# Nanobody variants against methionine–tRNA ligase

The surface of methionine–tRNA ligase that the nanobody covers is built from β-strands and their adjoining loops, and it mixes nonpolar, polar and charged residues. The binder is a 118-residue VHH with three complementarity-determining loops, CDR1 to CDR3.

Target sequence: MITIEDFVKVELKTGKVLEAQRVEKSNKLIVMKVDTGEERQIVAGIGKAYTPEELVGRTIVVVTNLEPAKLMGVESNGMLLAASDEEGNLAVITPEKEIKAGARVK

Starting nanobody: QWQLVESGGGLVQAGGSLRLSCTASGFTVKNRIFGWYRQTAGNEREWVAFILDEDGLNYADSVKGRFTISRDNAKNTVYLQMNSLKPEDTAVYYCATHDVFPYPRFSWGQGTPVTVSS

Folding the sequences together gives this model.
Amino acid sequence: MITIEDFVKVELKTGKVLEAQRVEKSNKLIVMKVDTGEERQIVAGIGKAYTPEELVGRTIVVVTNLEPAKLMGVESNGMLLAASDEEGNLAVITPEKEIKAGARVK
Amino acid sequence: QWQLVESGGGLVQAGGSLRLSCTASGFTVKNRIFGWYRQTAGNEREWVAFILDEDGLNYADSVKGRFTISRDNAKNTVYLQMNSLKPEDTAVYYCATHDVFPYPRFSWGQGTPVTVSS
Repeated sequence: MITIEDFVKVELKTGKVLEAQRVEKSNKLIVMKVDTGEERQIVAGIGKAYTPEELVGRTIVVVTNLEPAKLMGVESNGMLLAASDEEGNLAVITPEKEIKAGARVK
Repeated sequence: QWQLVESGGGLVQAGGSLRLSCTASGFTVKNRIFGWYRQTAGNEREWVAFILDEDGLNYADSVKGRFTISRDNAKNTVYLQMNSLKPEDTAVYYCATHDVFPYPRFSWGQGTPVTVSS
């Protein structure tokens, strides 16, 4: 069990996907440029469920205060939220109503 | 519970070879993205080699042509074959899996130290 004090350490913001492309020789990895109030690069393993084309323009939820991660010399500055089930279905978390990029999620 | 165990490190003379192993328990290595990393004292952990979910291979420039990453699904193990070793390859070597997300739920193995003497 965690406390509310633990939860508030995680910074979550809405992010608009500006650009997306696949990583060569990977069906899983997509590299995105995302506006969370500032532009950041996100690498996510959602490529079996999503195409880059359907991601551009979508609003997602991003953890914005993670330490950068490097994948094959490419840096990821945050992590999108997605749900997966035991059957392997995957869905990116998005606001139900339209909201600006960079809005705080709590 | 998911675990990765590195082994195969040791002391070797420059020009020699070592094969590192990364054995997974609790999950399979098939179709997963794995990376080998290394860390020297006082420095950040740096990537060395990746094997992608479709077996795409990626190497850092400093090891290209000398190191080979591979996967053996039957043994549930990922390997790093290190040839033509140099003193600058001295480091603690770690394997890690980068599943669907760049950060989530991957854990570092404990590492296996490699020392290359001149």

Every structure and effect described here is computed by a predictive model, and none is measured. Each trial is compared with the parent, the best design up to that point, and its mutations are carried forward only where stated. Numbering is sequential along each chain and follows no antibody scheme.

## 1. N58M and F101M

When introduced into the starting nanobody, N58M and F101M have essentially no effect on predicted binding. Flexible methionines replace an amide in CDR2 and an aromatic ring in CDR3. Neither design is placed reliably on the target, so their contacts cannot be compared.

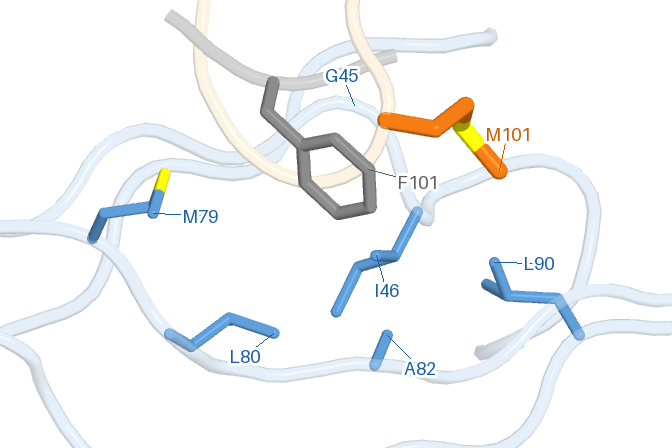
F101M beside target Ile46, Ala82 and Leu90, with the old side chain in gray, the new one in orange and target residues in blue. These views use one predicted model apiece and draw its polar contacts as dashes; a bond that most other predictions lack is treated as absent in the text.

## 2. G56W

With G56W, the binder is predicted to underperform the parent. Tryptophan adds bulk to CDR2 and removes the backbone freedom of glycine. Either might matter, but the pose is uncertain before and after.

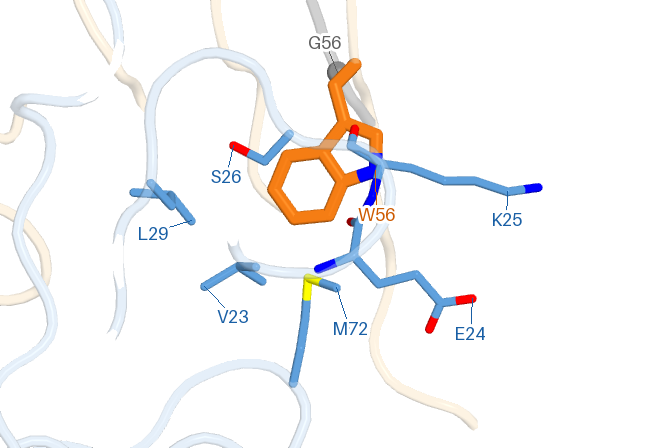
G56W near target Glu24, Lys25 and Met72, with the old binder laid onto the new pose.

## 3. E54W

The E54W variant is expected to bind more weakly than the parent. A large indole replaces a carboxylate in CDR2, and no dependable contacts are available to explain the loss.

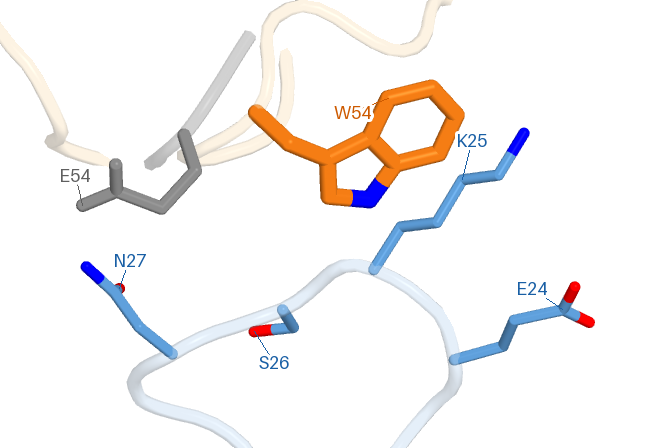
E54W alongside target Glu24, Lys25, Ser26 and Asn27.

## 4. E54D and D99E

Swapped into the parent, E54D and D99E impair modelled binding. Charge is preserved, while the CDR2 side chain shortens and the CDR3 side chain lengthens. Reach may therefore matter, although the pose is unsettled and the mutations are not tested separately.

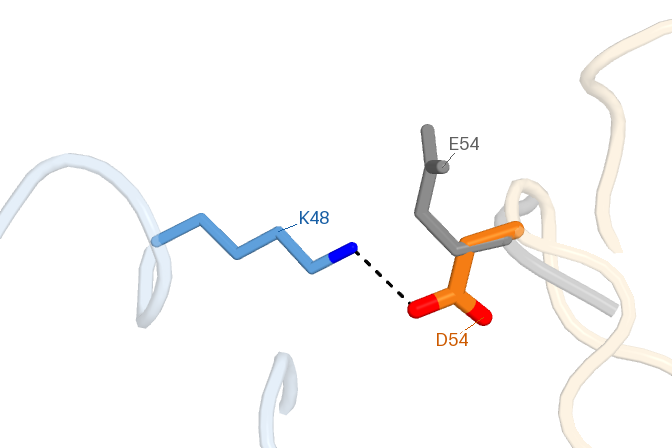
E54D and target Lys48, with the old binder superimposed on the new pose.

## 5. D53L and F101N

For D53L with F101N, the computed outcome is negative relative to the parent. CDR2 trades a charge for a hydrophobic group, and CDR3 trades an aromatic ring for a small amide. Without a trustworthy pose, the cause stays open.

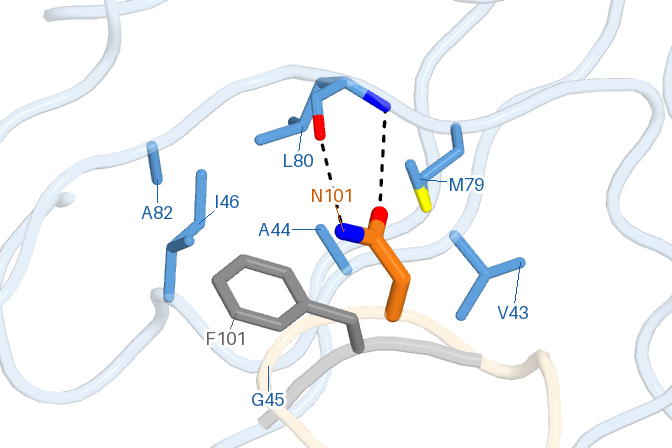
F101N among target Gly45, Ile46, Met79 and Ala82.

## 6. D99L

Predicted affinity after D99L stands below that of the parent. Leucine branches much as aspartate does, but brings neither charge nor side-chain hydrogen bonding to this CDR3 position. The binder's placement remains too doubtful to identify a lost interaction.

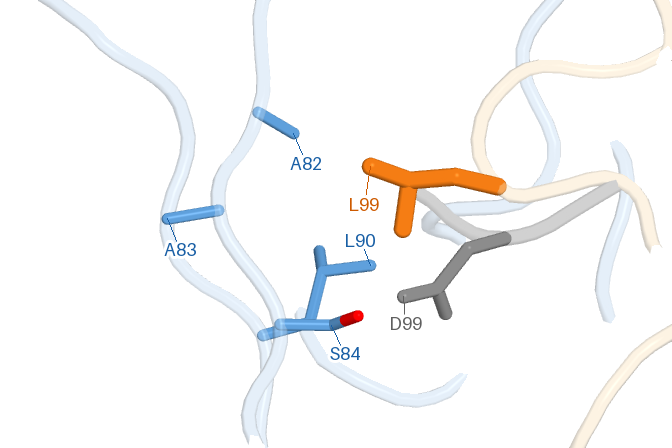
D99L near target Ala82, Ser84 and Leu90, with the old binder laid onto the new pose.

## 7. N31W and L52M

Introducing N31W and L52M impairs predicted binding. CDR1 gains a large aromatic group, and a branched CDR2 side chain becomes longer and more flexible. Neither complex is defined well enough to suggest a reason, and the starting design remains the parent.

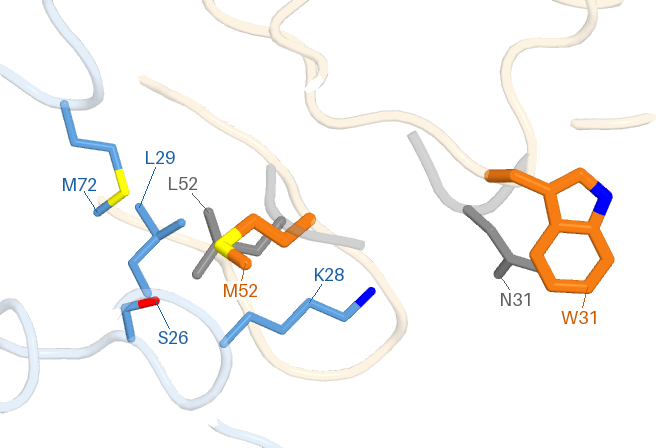
L52M and N31W near target Ser26, Lys28, Leu29 and Met72, with the old binder overlaid on the new pose.

## 8. V100G and P104I

With V100G and P104I, the binder is predicted to outperform the parent, and both CDR3 mutations are carried forward. A credible pose now emerges, in which binder Gly100 forms a backbone-to-backbone hydrogen bond with target Gly45. Binder Ile104 makes no consistent target contact.

Adding glycine and removing proline both loosen backbone restrictions, which may let CDR3 settle against the target. Neither mutation can be credited alone.

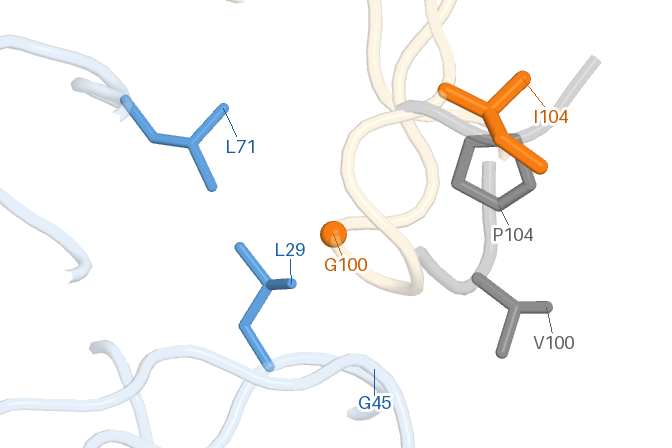
V100G and P104I with target Leu29, Gly45 and Leu71, the old binder laid onto the new pose.

## 9. N31E and F50R

The variant carrying N31E and F50R is expected to bind far more weakly than the parent. In the parent, binder Asn31 only grazes target Lys28, whereas binder Phe50 in CDR2 rests against target Leu71 and Met72. The variant loses its defined pose. A charged arginine plausibly suits those nonpolar residues poorly, but the CDR1 mutation may also contribute.

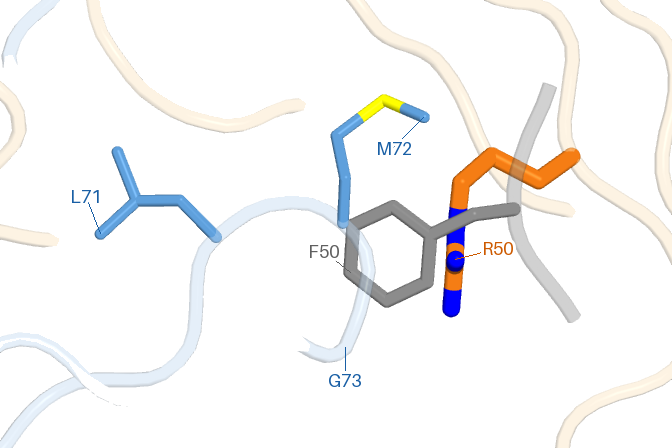
F50R beside target Leu71, Met72 and Gly73.

## 10. I33L

Placed in the parent, I33L weakens modelled binding. Binder Ile33 in CDR1 lies against target Leu29, and with leucine the pose becomes unreliable. Because the residues are isomers, the loss suggests that the fit depends on where the side chain branches as well as on its hydrophobicity.

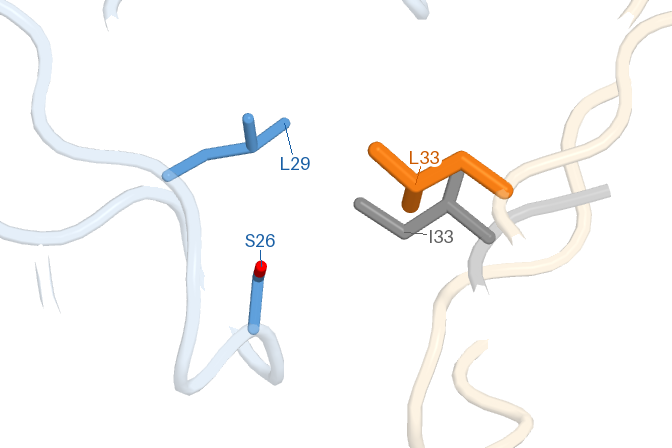
I33L next to target Ser26 and Leu29.

## 11. N31P

The computed outcome of N31P is strongly negative for binding. Binder Asn31 has only marginal contact with target Lys28, yet the variant can no longer be placed with confidence. That contact hardly explains so large an effect. Proline restricts the backbone and lacks an amide hydrogen, so it may distort CDR1.

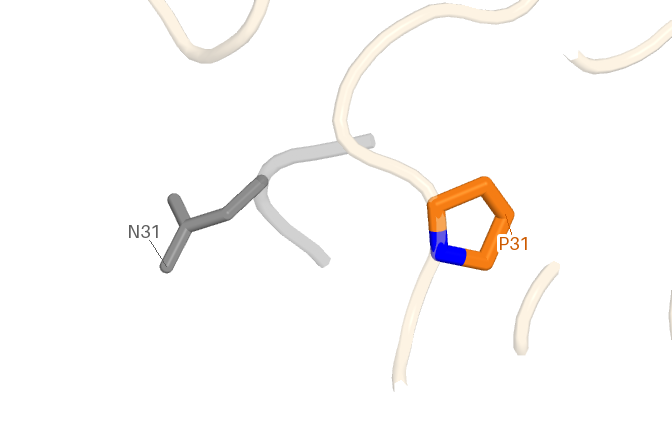
N31P with the variant laid onto the parent's pose, where no target residue is close enough to be drawn.

## 12. H98L and G100V

Predicted affinity after H98L and G100V stands far above that of the parent, and both mutations are carried forward. Binder Leu98 contacts target Leu71, as the histidine does in the parent. Binder Val100, a return to the starting residue, keeps the backbone hydrogen bond to target Gly45 and adds packing against target Lys28, Leu29 and Gly45.

Elsewhere, binder Glu54, Phe101 and Ile104 gain contacts with target Ser26, Ile46 and Ala69, respectively. Valine probably fills space that glycine leaves empty, and leucine may suit its nonpolar neighbor better than histidine, but their separate contributions are unknown.

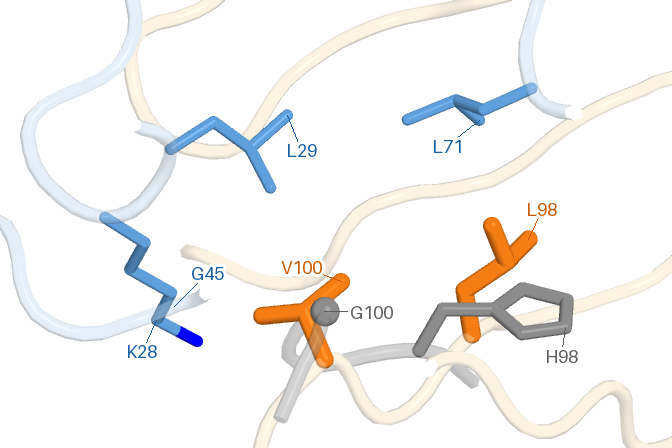
G100V and H98L with target Lys28, Leu29, Gly45 and Leu71.

## 13. F101T

When introduced into this binder, F101T impairs predicted binding. Binder Phe101 sits against the hydrophobic target residues Ile46, Ala82 and Leu90. Threonine gives up that packing and hydrogen bonds to the backbone of target Gly45.

Binder Tyr37 also gains a hydrogen bond to the backbone of target Lys70, and binder Pro102 meets target Ala82. These additions apparently do not make up for the nonpolar surface that the ring covers.

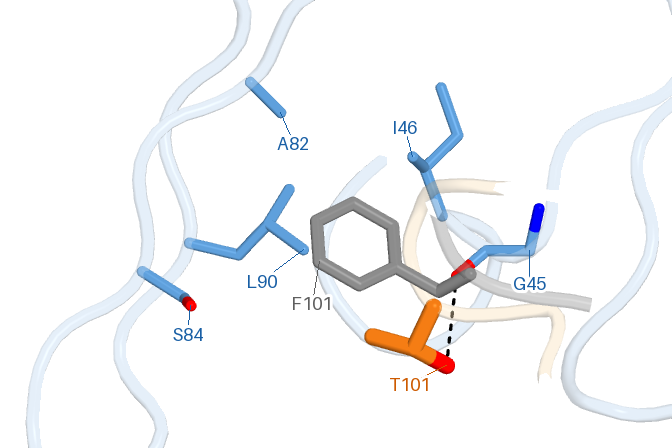
F101T among target Gly45, Ile46, Ala82 and Leu90.

## 14. Y103R

With Y103R, the binder is predicted to fall short of the parent. Binder Tyr103 nestles among target Leu66, Ala69, Gly78 and Met79, and hydrogen bonds to the backbones of target Glu67 and Ser76. Arginine retains the target's Leu66, Met79 and Glu67 as partners but loses Ala69, Gly78 and Ser76. Its flexible, charged chain seems to reproduce only part of what a flat ring with a polar tip provides.

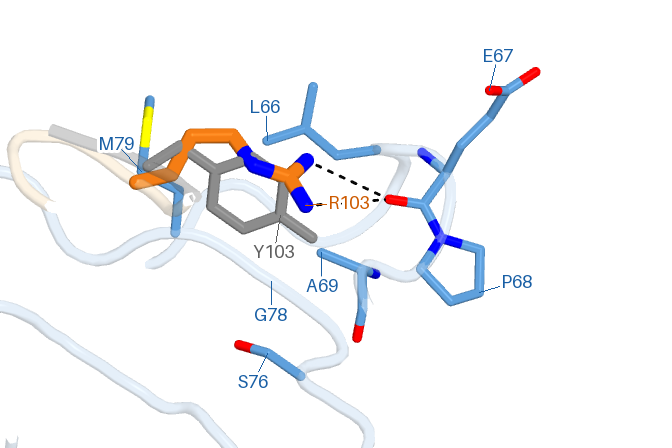
Y103R surrounded by target Leu66, Glu67, Ala69, Ser76 and Met79.

## 15. Y103D

The Y103D variant is expected to bind more weakly than the parent. Of the tyrosine's contacts, aspartate keeps only the packing against target Met79. Binder Val100 also loses contact with target Lys28, and binder Phe101 with target Ile46. The short carboxylate appears unable to fill this site, and the wider losses suggest that tyrosine helps position the rest of CDR3.

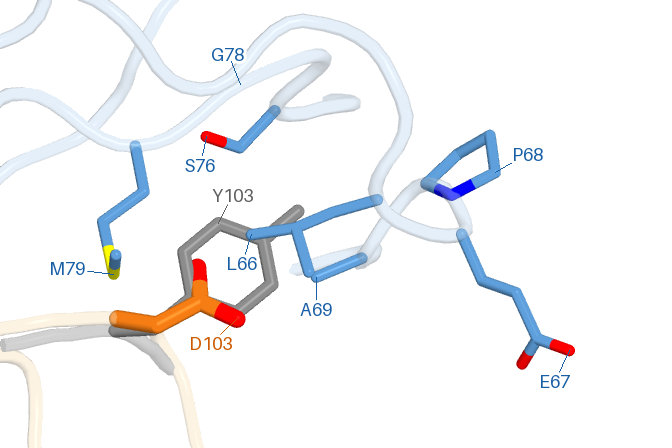
Y103D with target Leu66, Glu67, Ser76, Gly78 and Met79.

## 16. L52D and D53Y

Swapped into the parent, L52D and D53Y severely impair modelled binding. Binder Leu52 bridges target Ser26 and Met72. Binder Asp53 lies against target Ser26 and Lys28, and hydrogen bonds to that serine and to the backbones of target Asn27 and Lys28.

The variant has no dependable pose. A charge at binder position 52 may disrupt packing, while a bulky tyrosine at position 53 is unlikely to reproduce the compact hydrogen-bond network. Either or both could account for the loss.

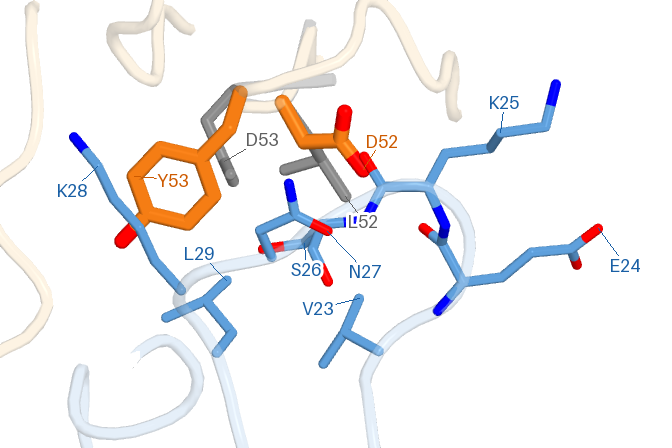
D53Y and L52D near target Ser26, Asn27 and Lys28, with the variant laid onto the parent's pose.

## 17. F101L and I104L

For F101L with I104L, the computed outcome is negative relative to the parent. Binder Leu104 keeps the isoleucine's contacts with target Val43 and Ala69. Binder Leu101 merely brushes target Gly45 and Leu90, whereas phenylalanine covers target Ile46, Ala82 and Leu90. Binder Glu54 also loses its backbone hydrogen bond with target Lys25 and its packing against target Ser26.

The contacts suggest that leucine is too small for position 101, although this trial cannot exclude a cost from I104L.

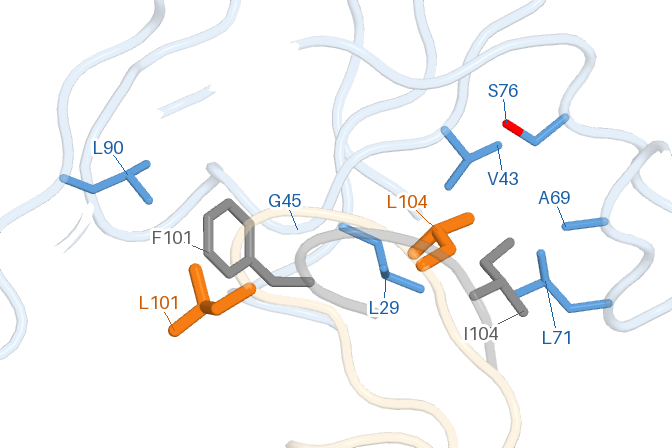
I104L and F101L with target Val43, Gly45, Ala69 and Leu90.

## 18. F50Y

Predicted affinity after F50Y stands above that of the parent, and the mutation is kept. Binder Tyr50 rests against target Leu71 and Met72, just as phenylalanine does. Aromatic packing is preserved, but the added hydroxyl has no identified hydrogen bond to the target, so the contacts do not explain the gain.

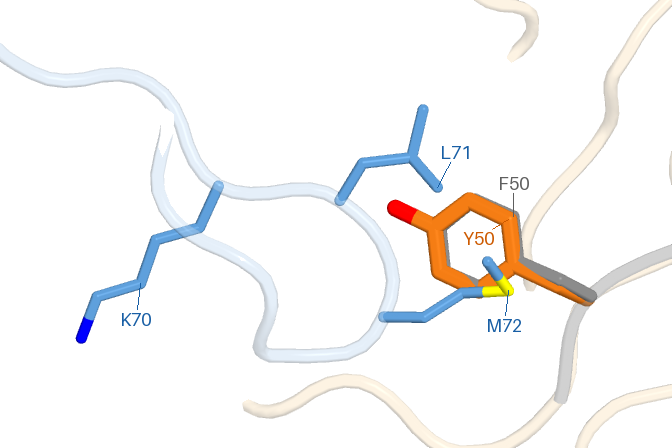
F50Y beside target Lys70, Leu71 and Met72.

## Final design

The best design overall is that of trial 18: QWQLVESGGGLVQAGGSLRLSCTASGFTVKNRIFGWYRQTAGNEREWVAYILDEDGLNYADSVKGRFTISRDNAKNTVYLQMNSLKPEDTAVYYCATLDVFPYIRFSWGQGTPVTVSS

It differs from the start by F50Y, H98L and P104I. Its predicted binding is far better than that of the start, and its interface is modelled with moderate confidence.

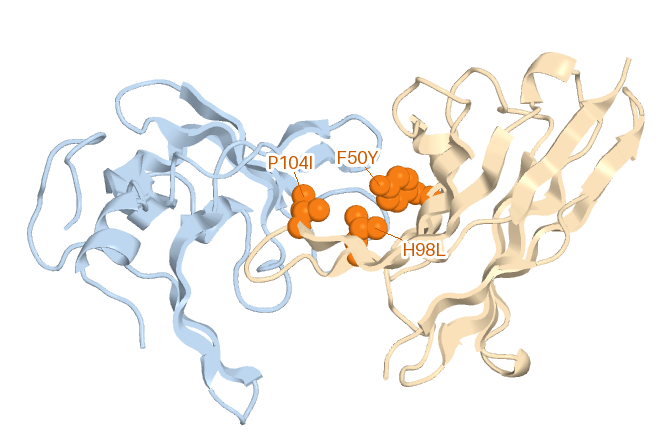
The whole final complex, with the target in pale blue, the binder in pale orange and side chains that differ from the start as orange spheres.

## What this target wants from a binder

The predictions favor a largely hydrophobic CDR3 with aromatic residues at positions 101 and 103. Binder Phe101 covers target Ile46, Ala82 and Leu90, while binder Tyr103 combines packing around target Leu66 and Met79 with hydrogen bonds to the target backbone. Aliphatic binder residues Leu98, Val100 and Ile104 extend this face over target Leu29, Val43, Ala69 and Leu71, although their support comes only from paired mutations.

In CDR1 and CDR2, the favored residues are Ile33 against target Leu29 and an aromatic ring at position 50, preferably tyrosine, against target Leu71 and Met72. Binder Leu52, Asn58 and framework Trp47 also contact that methionine. The polar target loop from Lys25 to Lys28 is met by hydrogen bonds from binder Asp53, Glu54 and the backbone of Asn31.

The predictions disfavor proline at binder position 31, leucine at 33, threonine at 101, and arginine or aspartate at 103. They also disfavor the paired mutations that put a charge at position 50 or 52, and the pair that puts leucine at 101 and 104. Even conservative mutations can lower predicted affinity here, so side-chain shape deserves as much attention as polarity.